# Mutating a minibinder against a PqqD family chaperone

The target is the lasso peptide biosynthesis PqqD family chaperone from Nocardiopsis alba.

Target sequence: MEFIDDTSIISTETEDGIVLLDQRKGVYWHLNGTAAEILRSLREDGDRDVAVAEIRDRYGIDESRARNDVEDLIRSLESVGVLRR

Starting binder: MEIFELKVPYRGKDIPARYIIDGDTVTVEFEDFKKTRKLVRKKGVIVYSVRLDEDDYIVAALRIKDGKLKSRSIVVISKDYKPFIGEGRLLKQ

The predicted pose of the binder on its target:
């Protein structure tokens, strides 16, 4: 998993989340606080297992649910051009 | 100082709002809500979020060029656990 280092995607922190701007397409992507935490964790450690553990612990949900939600977010981030495998 | 009057899609309605941009701040007036934030400006786009209540907040991205509002993306999103990423469409004024 690799973060795409490209100047066409601008990331901006908000009070409770992240806004991504795709300058080429003129599209804005809005991440809520949970998604922003996952994104930050992946940027820091590059490890989805760490992100899953953090979300599980913070929200008191089981690992299977946390993993599915982290994986779903990763797929969304890939589709918007933030990540590649 | 620049003032933009916009519509915010909220609970199935378009609610009038005022966005007051003054130097490095933006003030949003929306229903009974009024809040001032330090704006983040990146390449002609102003970004901010403001909390509506415990669960929900507005996230906005505004493109301003030569003192004119060229486009906007305004989304109300939930702070609940479920990770969420949503597309904000550019709407012309």
């Amino acid at each position: 998993m690799e973060f795409i280092d490209d100047t066409s995607i601008i990331s901006t922190e908000t009070e409770d989340g992240i806004v991504l701007l795709d300058q080429r397409k003129g599209v804005y992507w809005h991440l809520n606080g949970t998604a922003a935490e996952i994104l930050r964790s992946l940027r820091e450690d590059g490890d989805r297992d760490v992100a899953v553990a953090e979300i599980r612990d913070r929200y008191g949900i089981d690992e299977s649910r946390a993993r599915n939600d982290v994986e779903d977010l990763i797929r969304s981030l890939e589709s918007v051009g933030v990540l590649r495998r | 100082m620049e003032i933009f009057e916009l519509k915010v899609p909220y609970r199935g309605k378009d609610i009038p709002a005022r966005y007051i941009i003054d130097g490095d701040t933006v003030t949003v007036e929306f229903e009974d809500f009024k809040k001032t934030r330090k704006l983040v400006r990146k390449k002609g786009v102003i970004v901010y979020s403001v909390r509506l209540d415990e669960d929900d907040y507005i996230v906005a991205a505004l493109r301003i060029k030569d003192g004119k509002l060229k486009s906007r993306s305004i989304v109300v999103i939930s702070k609940d656990y479920k990770p969420f990423i949503g597309e904000g469409r550019l709407l012309k004024q």

All structures and mutation effects here come from computer predictions, not measurements.

## Mutant 1

Q: What do Tyr48→Phe and Gly86→Ser do to the starting binder?

A: The predicted effect is strongly positive, making this the best design so far. Residue 48 only grazes target Thr14 before and after, and residue 86 keeps its backbone pairing with target His30. Serine generally suits a strand better than glycine and may steady that pairing, but the contacts do not explain the gain, and neither mutation is tested alone.

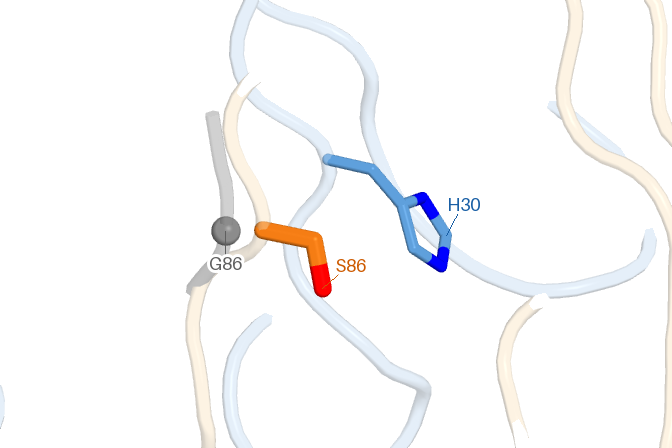
Gly86→Ser beside target His30, with the old side chain gray, the new one orange and target residues blue. Each close-up shows one of several predicted models, with close polar atoms joined by dashes; the text goes by what most predictions agree on, which may be fewer bonds.

## Mutant 2

Q: How does the binder fare with Val45→Gln in a strand and Tyr81→Ile in a loop?

A: The pair is predicted to impair binding and is dropped. Gln45 still touches target Leu21 and adds a hydrogen bond to target Tyr28. Tyr81, however, lies against target Thr34, Ile55, Tyr59, Ile61, Arg65 and Asp69, and hydrogen-bonds to Asp69. The shorter isoleucine packs only against Tyr59, which probably outweighs the new bond.

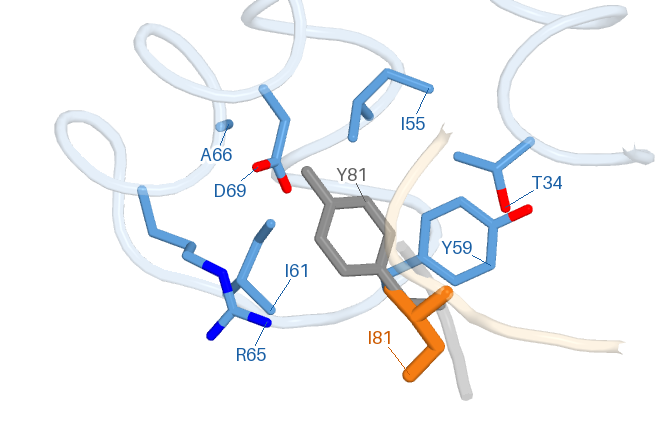
Tyr81→Ile with target Thr34, Ile55, Tyr59, Ile61, Arg65 and Asp69.

## Mutant 3

Q: What follows from reversing a charge with Glu87→Arg?

A: The mutation is computed to be unfavorable, so Glu87 stays. Both side chains rest on target Trp29, and the contacts offer no explanation for the difference.

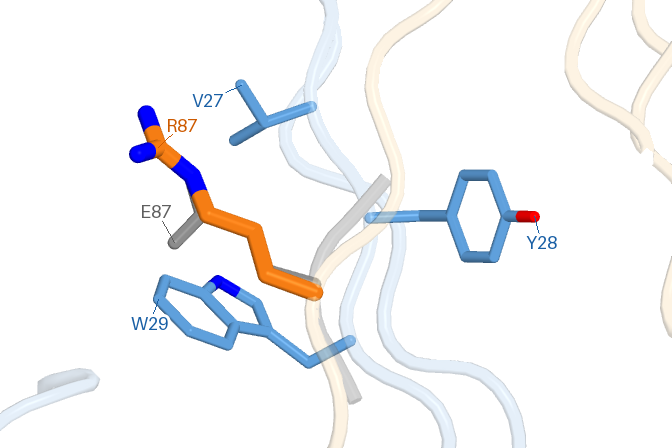
Glu87→Arg near target Val27, Tyr28 and Trp29.

## Mutant 4

Q: What happens when Tyr81→Phe and Phe84→His exchange one ring for another?

A: The predicted effect is negative, and neither is kept. Phe81 retains a backbone hydrogen bond to target Thr34 but loses tyrosine's packing and its bond to target Asp69, suggesting that the hydroxyl helps seat the ring. His84 keeps the backbone bonds to target Asn32 but stops packing against it, so either mutation could contribute.

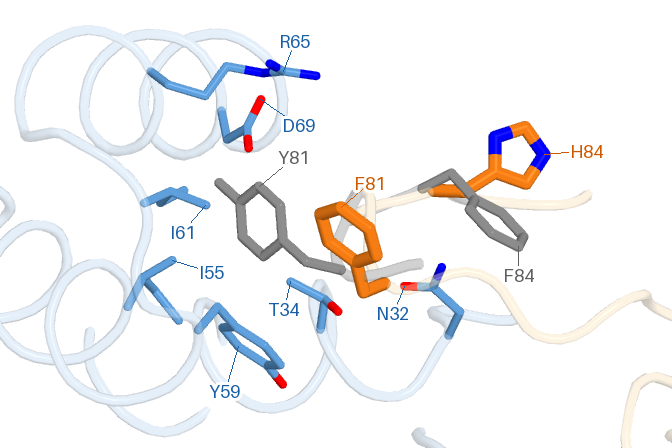
Tyr81→Phe and Phe84→His with target Asn32, Thr34, Tyr59 and Asp69.

## Mutant 5

Q: What comes of adding charges with Ala61→Arg and Pro83→Glu?

A: They are predicted to impair binding severely and are discarded. In the best design so far, Ala61 sits against target Tyr28, and Pro83 against target Thr34, Ala35, Ile38 and Asp69. The mutant cannot be placed reliably on the target. Arginine may be too bulky, or glutamate may be repelled by Asp69, but both ideas are conjecture.

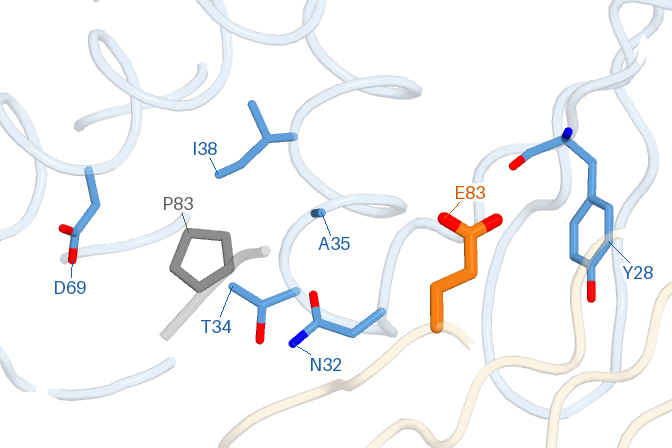
Pro83→Glu, laid onto the earlier design's pose, near target Thr34, Ala35, Ile38 and Asp69.

## Mutant 6

Q: How do Val47→Asn in a strand and Arg63→Asn in a loop affect the design?

A: This mutant is computed to be highly unfavorable and is set aside. Val47 covers target Thr12, Val19 and Leu21, whereas the polar asparagine touches only Thr12, plausibly a poor match for this largely hydrophobic patch. Residue 63 also loses its hydrogen bond to target Gln23, and the two effects cannot be separated.

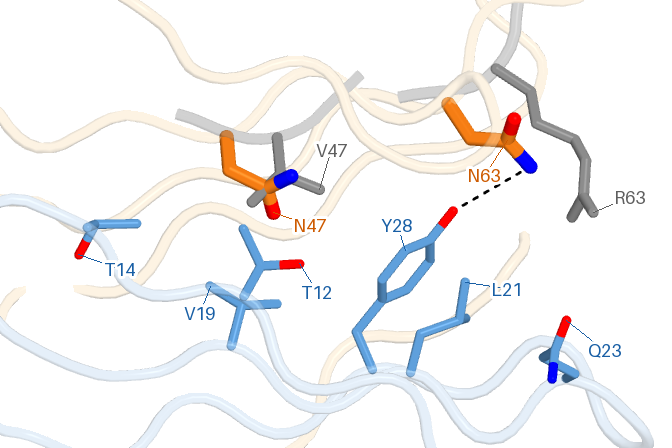
Val47→Asn and Arg63→Asn with target Thr12, Val19, Leu21 and Gln23.

## Mutant 7

Q: What is the effect of Lys43→Gln in a loop with Ile74→Leu in a strand?

A: The pair is predicted to improve binding and joins the best design so far. Gln43 preserves lysine's contact with target Ile10 and its backbone bond to target Gln23, while its amide adds another hydrogen bond to Gln23. Leu74 settles against target Tyr28, which isoleucine only brushes. Either gain could be responsible.

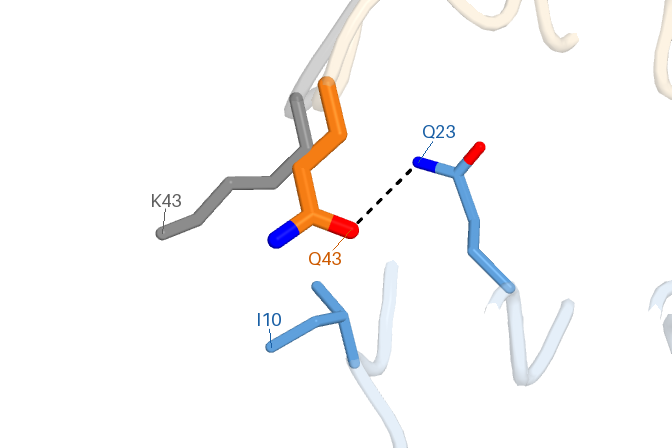
Lys43→Gln beside target Ile10 and Gln23.

## Mutant 8

Q: What does Val8→Ala do in the binder's first strand?

A: Its predicted effect is negative, so valine remains. Neither side chain has a lasting contact with the target, yet hydrogen bonds disappear from binder Gln43 and Arg63 to target Gln23, and from binder Tyr57 to target Asp16. Valine may support the fold that positions these residues.

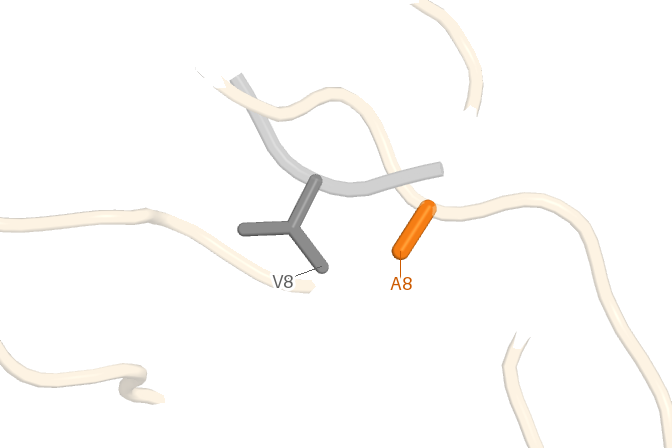
Val8→Ala, with no target residue close enough to be drawn.

## Mutant 9

Q: What happens when Arg37→Tyr and Arg63→Lys replace two arginines?

A: The predicted effect is strongly negative, and both are rejected. Arg37 forms a salt bridge with target Glu15, which the uncharged tyrosine hardly reaches. Lys63 keeps its charge but loses the hydrogen bond to target Gln23. The broken salt bridge is a plausible cause, though it is not isolated.

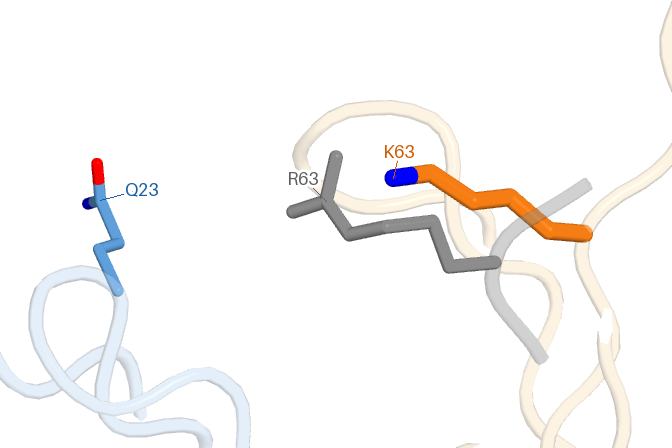
Arg63→Lys near target Gln23.

## Mutant 10

Q: How do the strand mutations Arg37→Asp and Gly88→Ile fare?

A: They are predicted to impair binding greatly and are not kept. Asp37 replaces the salt bridge with a like charge near target Glu15. Ile88 keeps the backbone pairing with target Tyr28 and adds packing against target Val19, Tyr28, Trp29 and His30, but binder Val47 loses target Leu21. Repulsion, crowding or both may be at work.

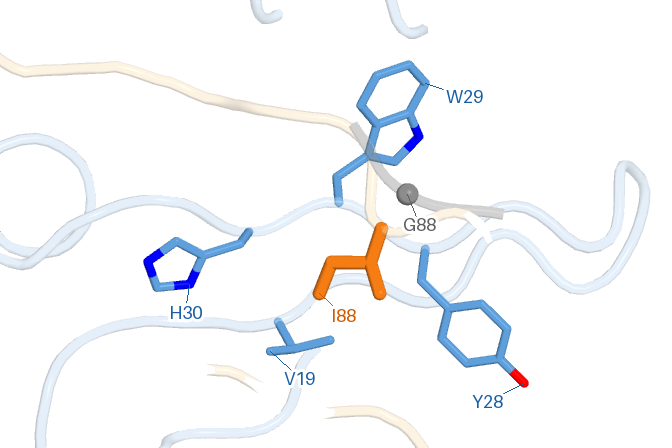
Gly88→Ile among target Val19, Tyr28, Trp29 and His30.

## Mutant 11

Q: What results from Arg51→Gln together with Leu74→Phe?

A: The combination is computed to be very unfavorable and is dropped. Neutral Gln51 gives up arginine's salt bridge to target Asp16, and Phe74, although larger than leucine, no longer rests on target Tyr28. Binder Ser71 and Ser73 pick up contacts with Tyr28, apparently without making up for these losses.

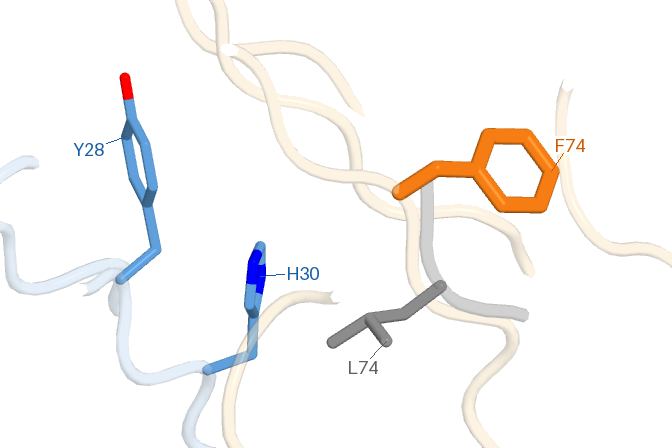
Leu74→Phe near target Tyr28 and His30.

## Mutant 12

Q: What do the large side chains of Tyr81→Arg and Phe84→Trp bring?

A: The predicted effect is negative, leaving the best design so far unchanged. Trp84 preserves phenylalanine's contacts with target Asn32. Arg81 keeps only the backbone bond to target Thr34 and forms no salt bridge with target Asp69, while binder Lys82 loses its own. This points toward position 81 as the likelier cause.

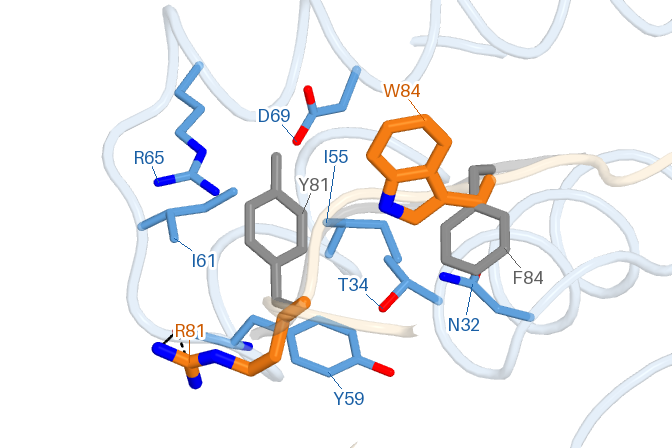
Tyr81→Arg and Phe84→Trp with target Asn32, Thr34, Tyr59 and Asp69.

## Mutant 13

Q: How does the design respond to the strand mutations Leu74→Val and Glu87→Pro?

A: The predicted effect is roughly neutral, and the pair is not adopted. Val74 only skims target Tyr28, and Pro87 largely gives up target Trp29. Binder Ser86 gains contacts with target His30, while binder Ile85 loses target Ser76 and Leu77. The changes may offset each other, or the original contacts at 74 and 87 may matter little.

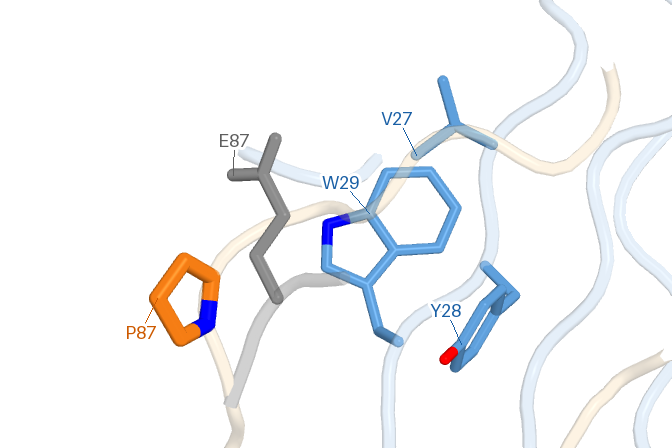
Glu87→Pro near target Val27, Tyr28 and Trp29.

## Mutant 14

Q: What does Tyr57→Arg do on its own?

A: It is predicted to impair binding, so tyrosine stays. Tyr57 spans target Asp16 and His30, packing and hydrogen-bonding with both. Arginine makes a salt bridge to Asp16 but lets go of His30. Linking the two target residues appears to be worth more than the added charge pair.

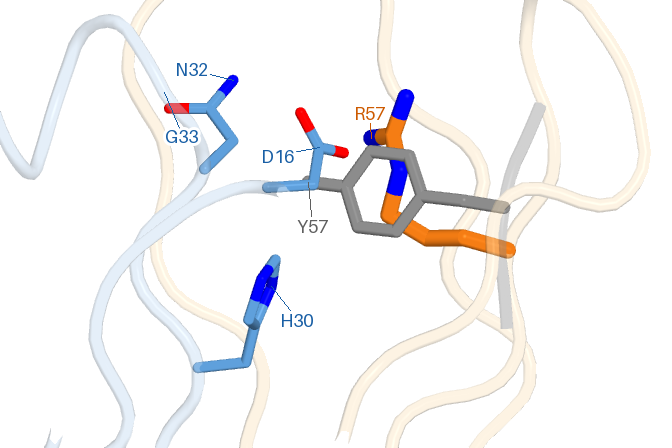
Tyr57→Arg with target Asp16, His30 and Asn32.

## Mutant 15

Q: What follows from Tyr81→Leu combined with Gly88→Ser?

A: The mutant is computed to be unfavorable and is discarded. Like isoleucine, Leu81 packs only against target Tyr59 and cannot hydrogen-bond to target Asp69. Ser88 maintains the backbone pairing with target Tyr28, but binder Arg72 and Leu74 lose their contacts with that tyrosine, so both mutations may carry a cost.

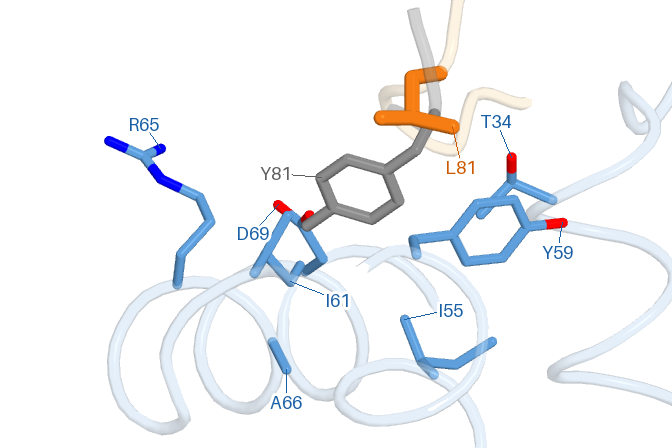
Tyr81→Leu with target Thr34, Ile55, Tyr59, Ile61, Arg65 and Asp69.

## Mutant 16

Q: What happens when Ser49→Tyr and Arg51→Tyr put two rings on one strand?

A: The predicted effect is strongly negative, and neither is retained. Tyr49 reaches across target Thr14, Asp16, Gly17, Val19 and His30, but loses serine's hydrogen bonds to Asp16. Tyr51 swaps the salt bridge to Asp16 for a hydrogen bond, and binder Tyr57 loses its hold on Asp16. Wider contact seems a poor substitute for the original polar network.

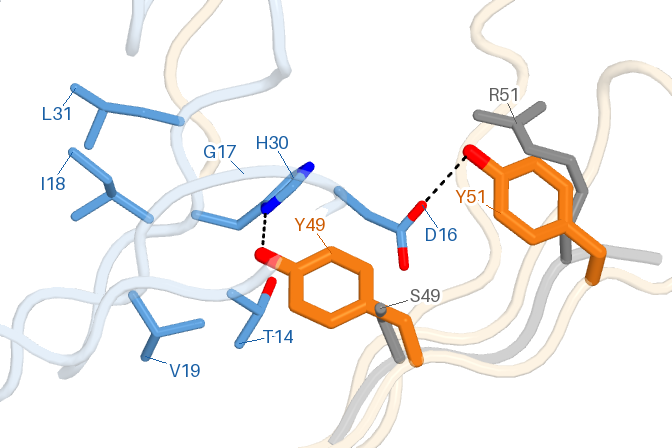
Ser49→Tyr and Arg51→Tyr around target Thr14, Asp16, Val19 and His30.

## Mutant 17

Q: How does Tyr81→Arg fare alongside Phe84→Asn?

A: This pairing is predicted to impair binding and is dropped. Asn84 keeps the backbone bonds and packing with target Asn32. Arg81 touches target Tyr59 but misses the rest of tyrosine's packing and its bond to target Asp69. Similar results with such different residues at 84 again implicate the loss of Tyr81.

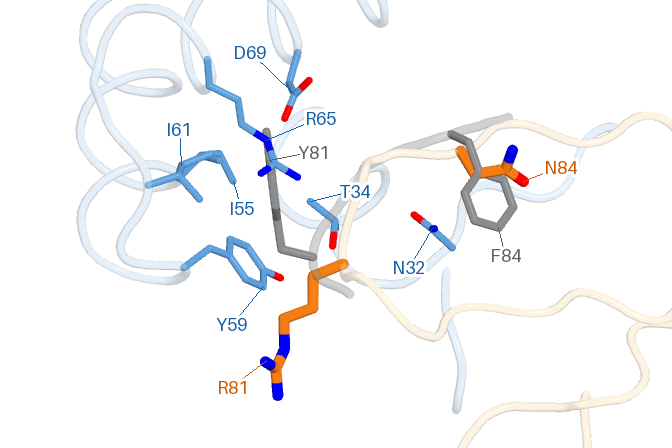
Tyr81→Arg and Phe84→Asn with target Asn32, Thr34, Tyr59 and Asp69.

## Mutant 18

Q: What is the effect of the loop mutation Arg63→Tyr?

A: It is computed to be favorable and is kept. Tyrosine gives up the hydrogen bond to target Gln23 and scarcely touches that residue, while binder Leu90 and Leu91 gain packing against target Gln23 and Gly26, respectively. The benefit may therefore be indirect. Arginine's bond is evidently dispensable, which shifts suspicion in mutants 6 and 9 toward Val47→Asn and Arg37→Tyr.

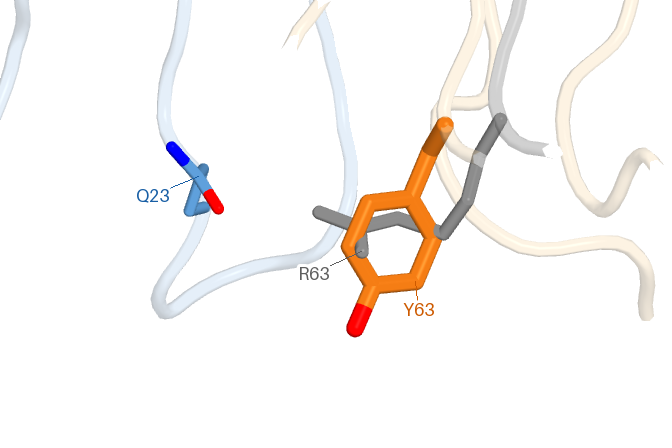
Arg63→Tyr near target Gln23.

## The resulting design

Mutant 18 is the best overall, carrying Lys43→Gln, Tyr48→Phe, Arg63→Tyr, Ile74→Leu and Gly86→Ser. It is predicted to improve binding greatly over the starting binder, and its interface is modelled with confidence.

Final binder: MEIFELKVPYRGKDIPARYIIDGDTVTVEFEDFKKTRKLVRKQGVIVFSVRLDEDDYIVAALYIKDGKLKSRSLVVISKDYKPFISEGRLLKQ

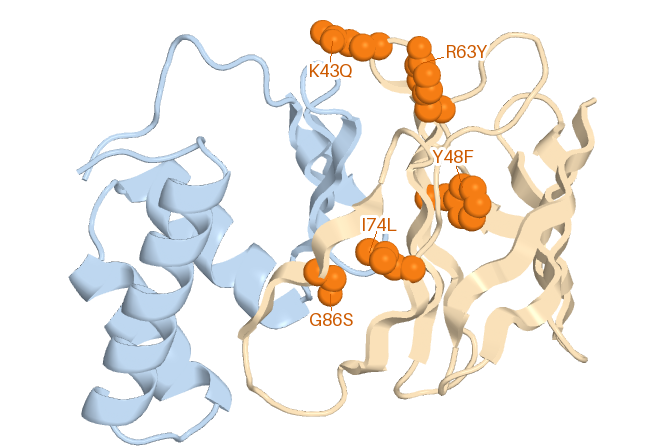
The final complex, with the target pale blue, the binder pale orange and side chains that differ from the start as orange spheres.

## What this target wants

The predictions favor a binder strand whose backbone, at residues 84, 86 and 88, pairs with target Asn32, His30 and Tyr28. Beside it, binder Pro83 fits against target Thr34, Ala35 and Ile38, and hydrophobic Ile85 against target Trp29, Leu31 and Leu73. Position 81 appears to need tyrosine, with a ring to pack among target Ile55, Tyr59 and Ile61 and a hydroxyl for target Asp69. Every mutant replacing it fares worse, although each carries another mutation.

On the binder's sheet, the predictions favor hydrophobic Val47 over target Val19 and Leu21, arginines at 37 and 51 opposite target Glu15 and Asp16, small polar Ser49 at Asp16, and Tyr57 linking Asp16 to His30. Tyrosine is preferred at binder position 63, and the pairs Phe48 with Ser86 and Gln43 with Leu74 are favorable together.

They argue against arginine at binder positions 57 or 87 and against trimming Val8, even though it lies away from the target. Paired mutations also caution against negative charge facing the target's acidic residues and extra bulk at binder positions 49, 61 or 88, where more contact need not mean better predicted binding.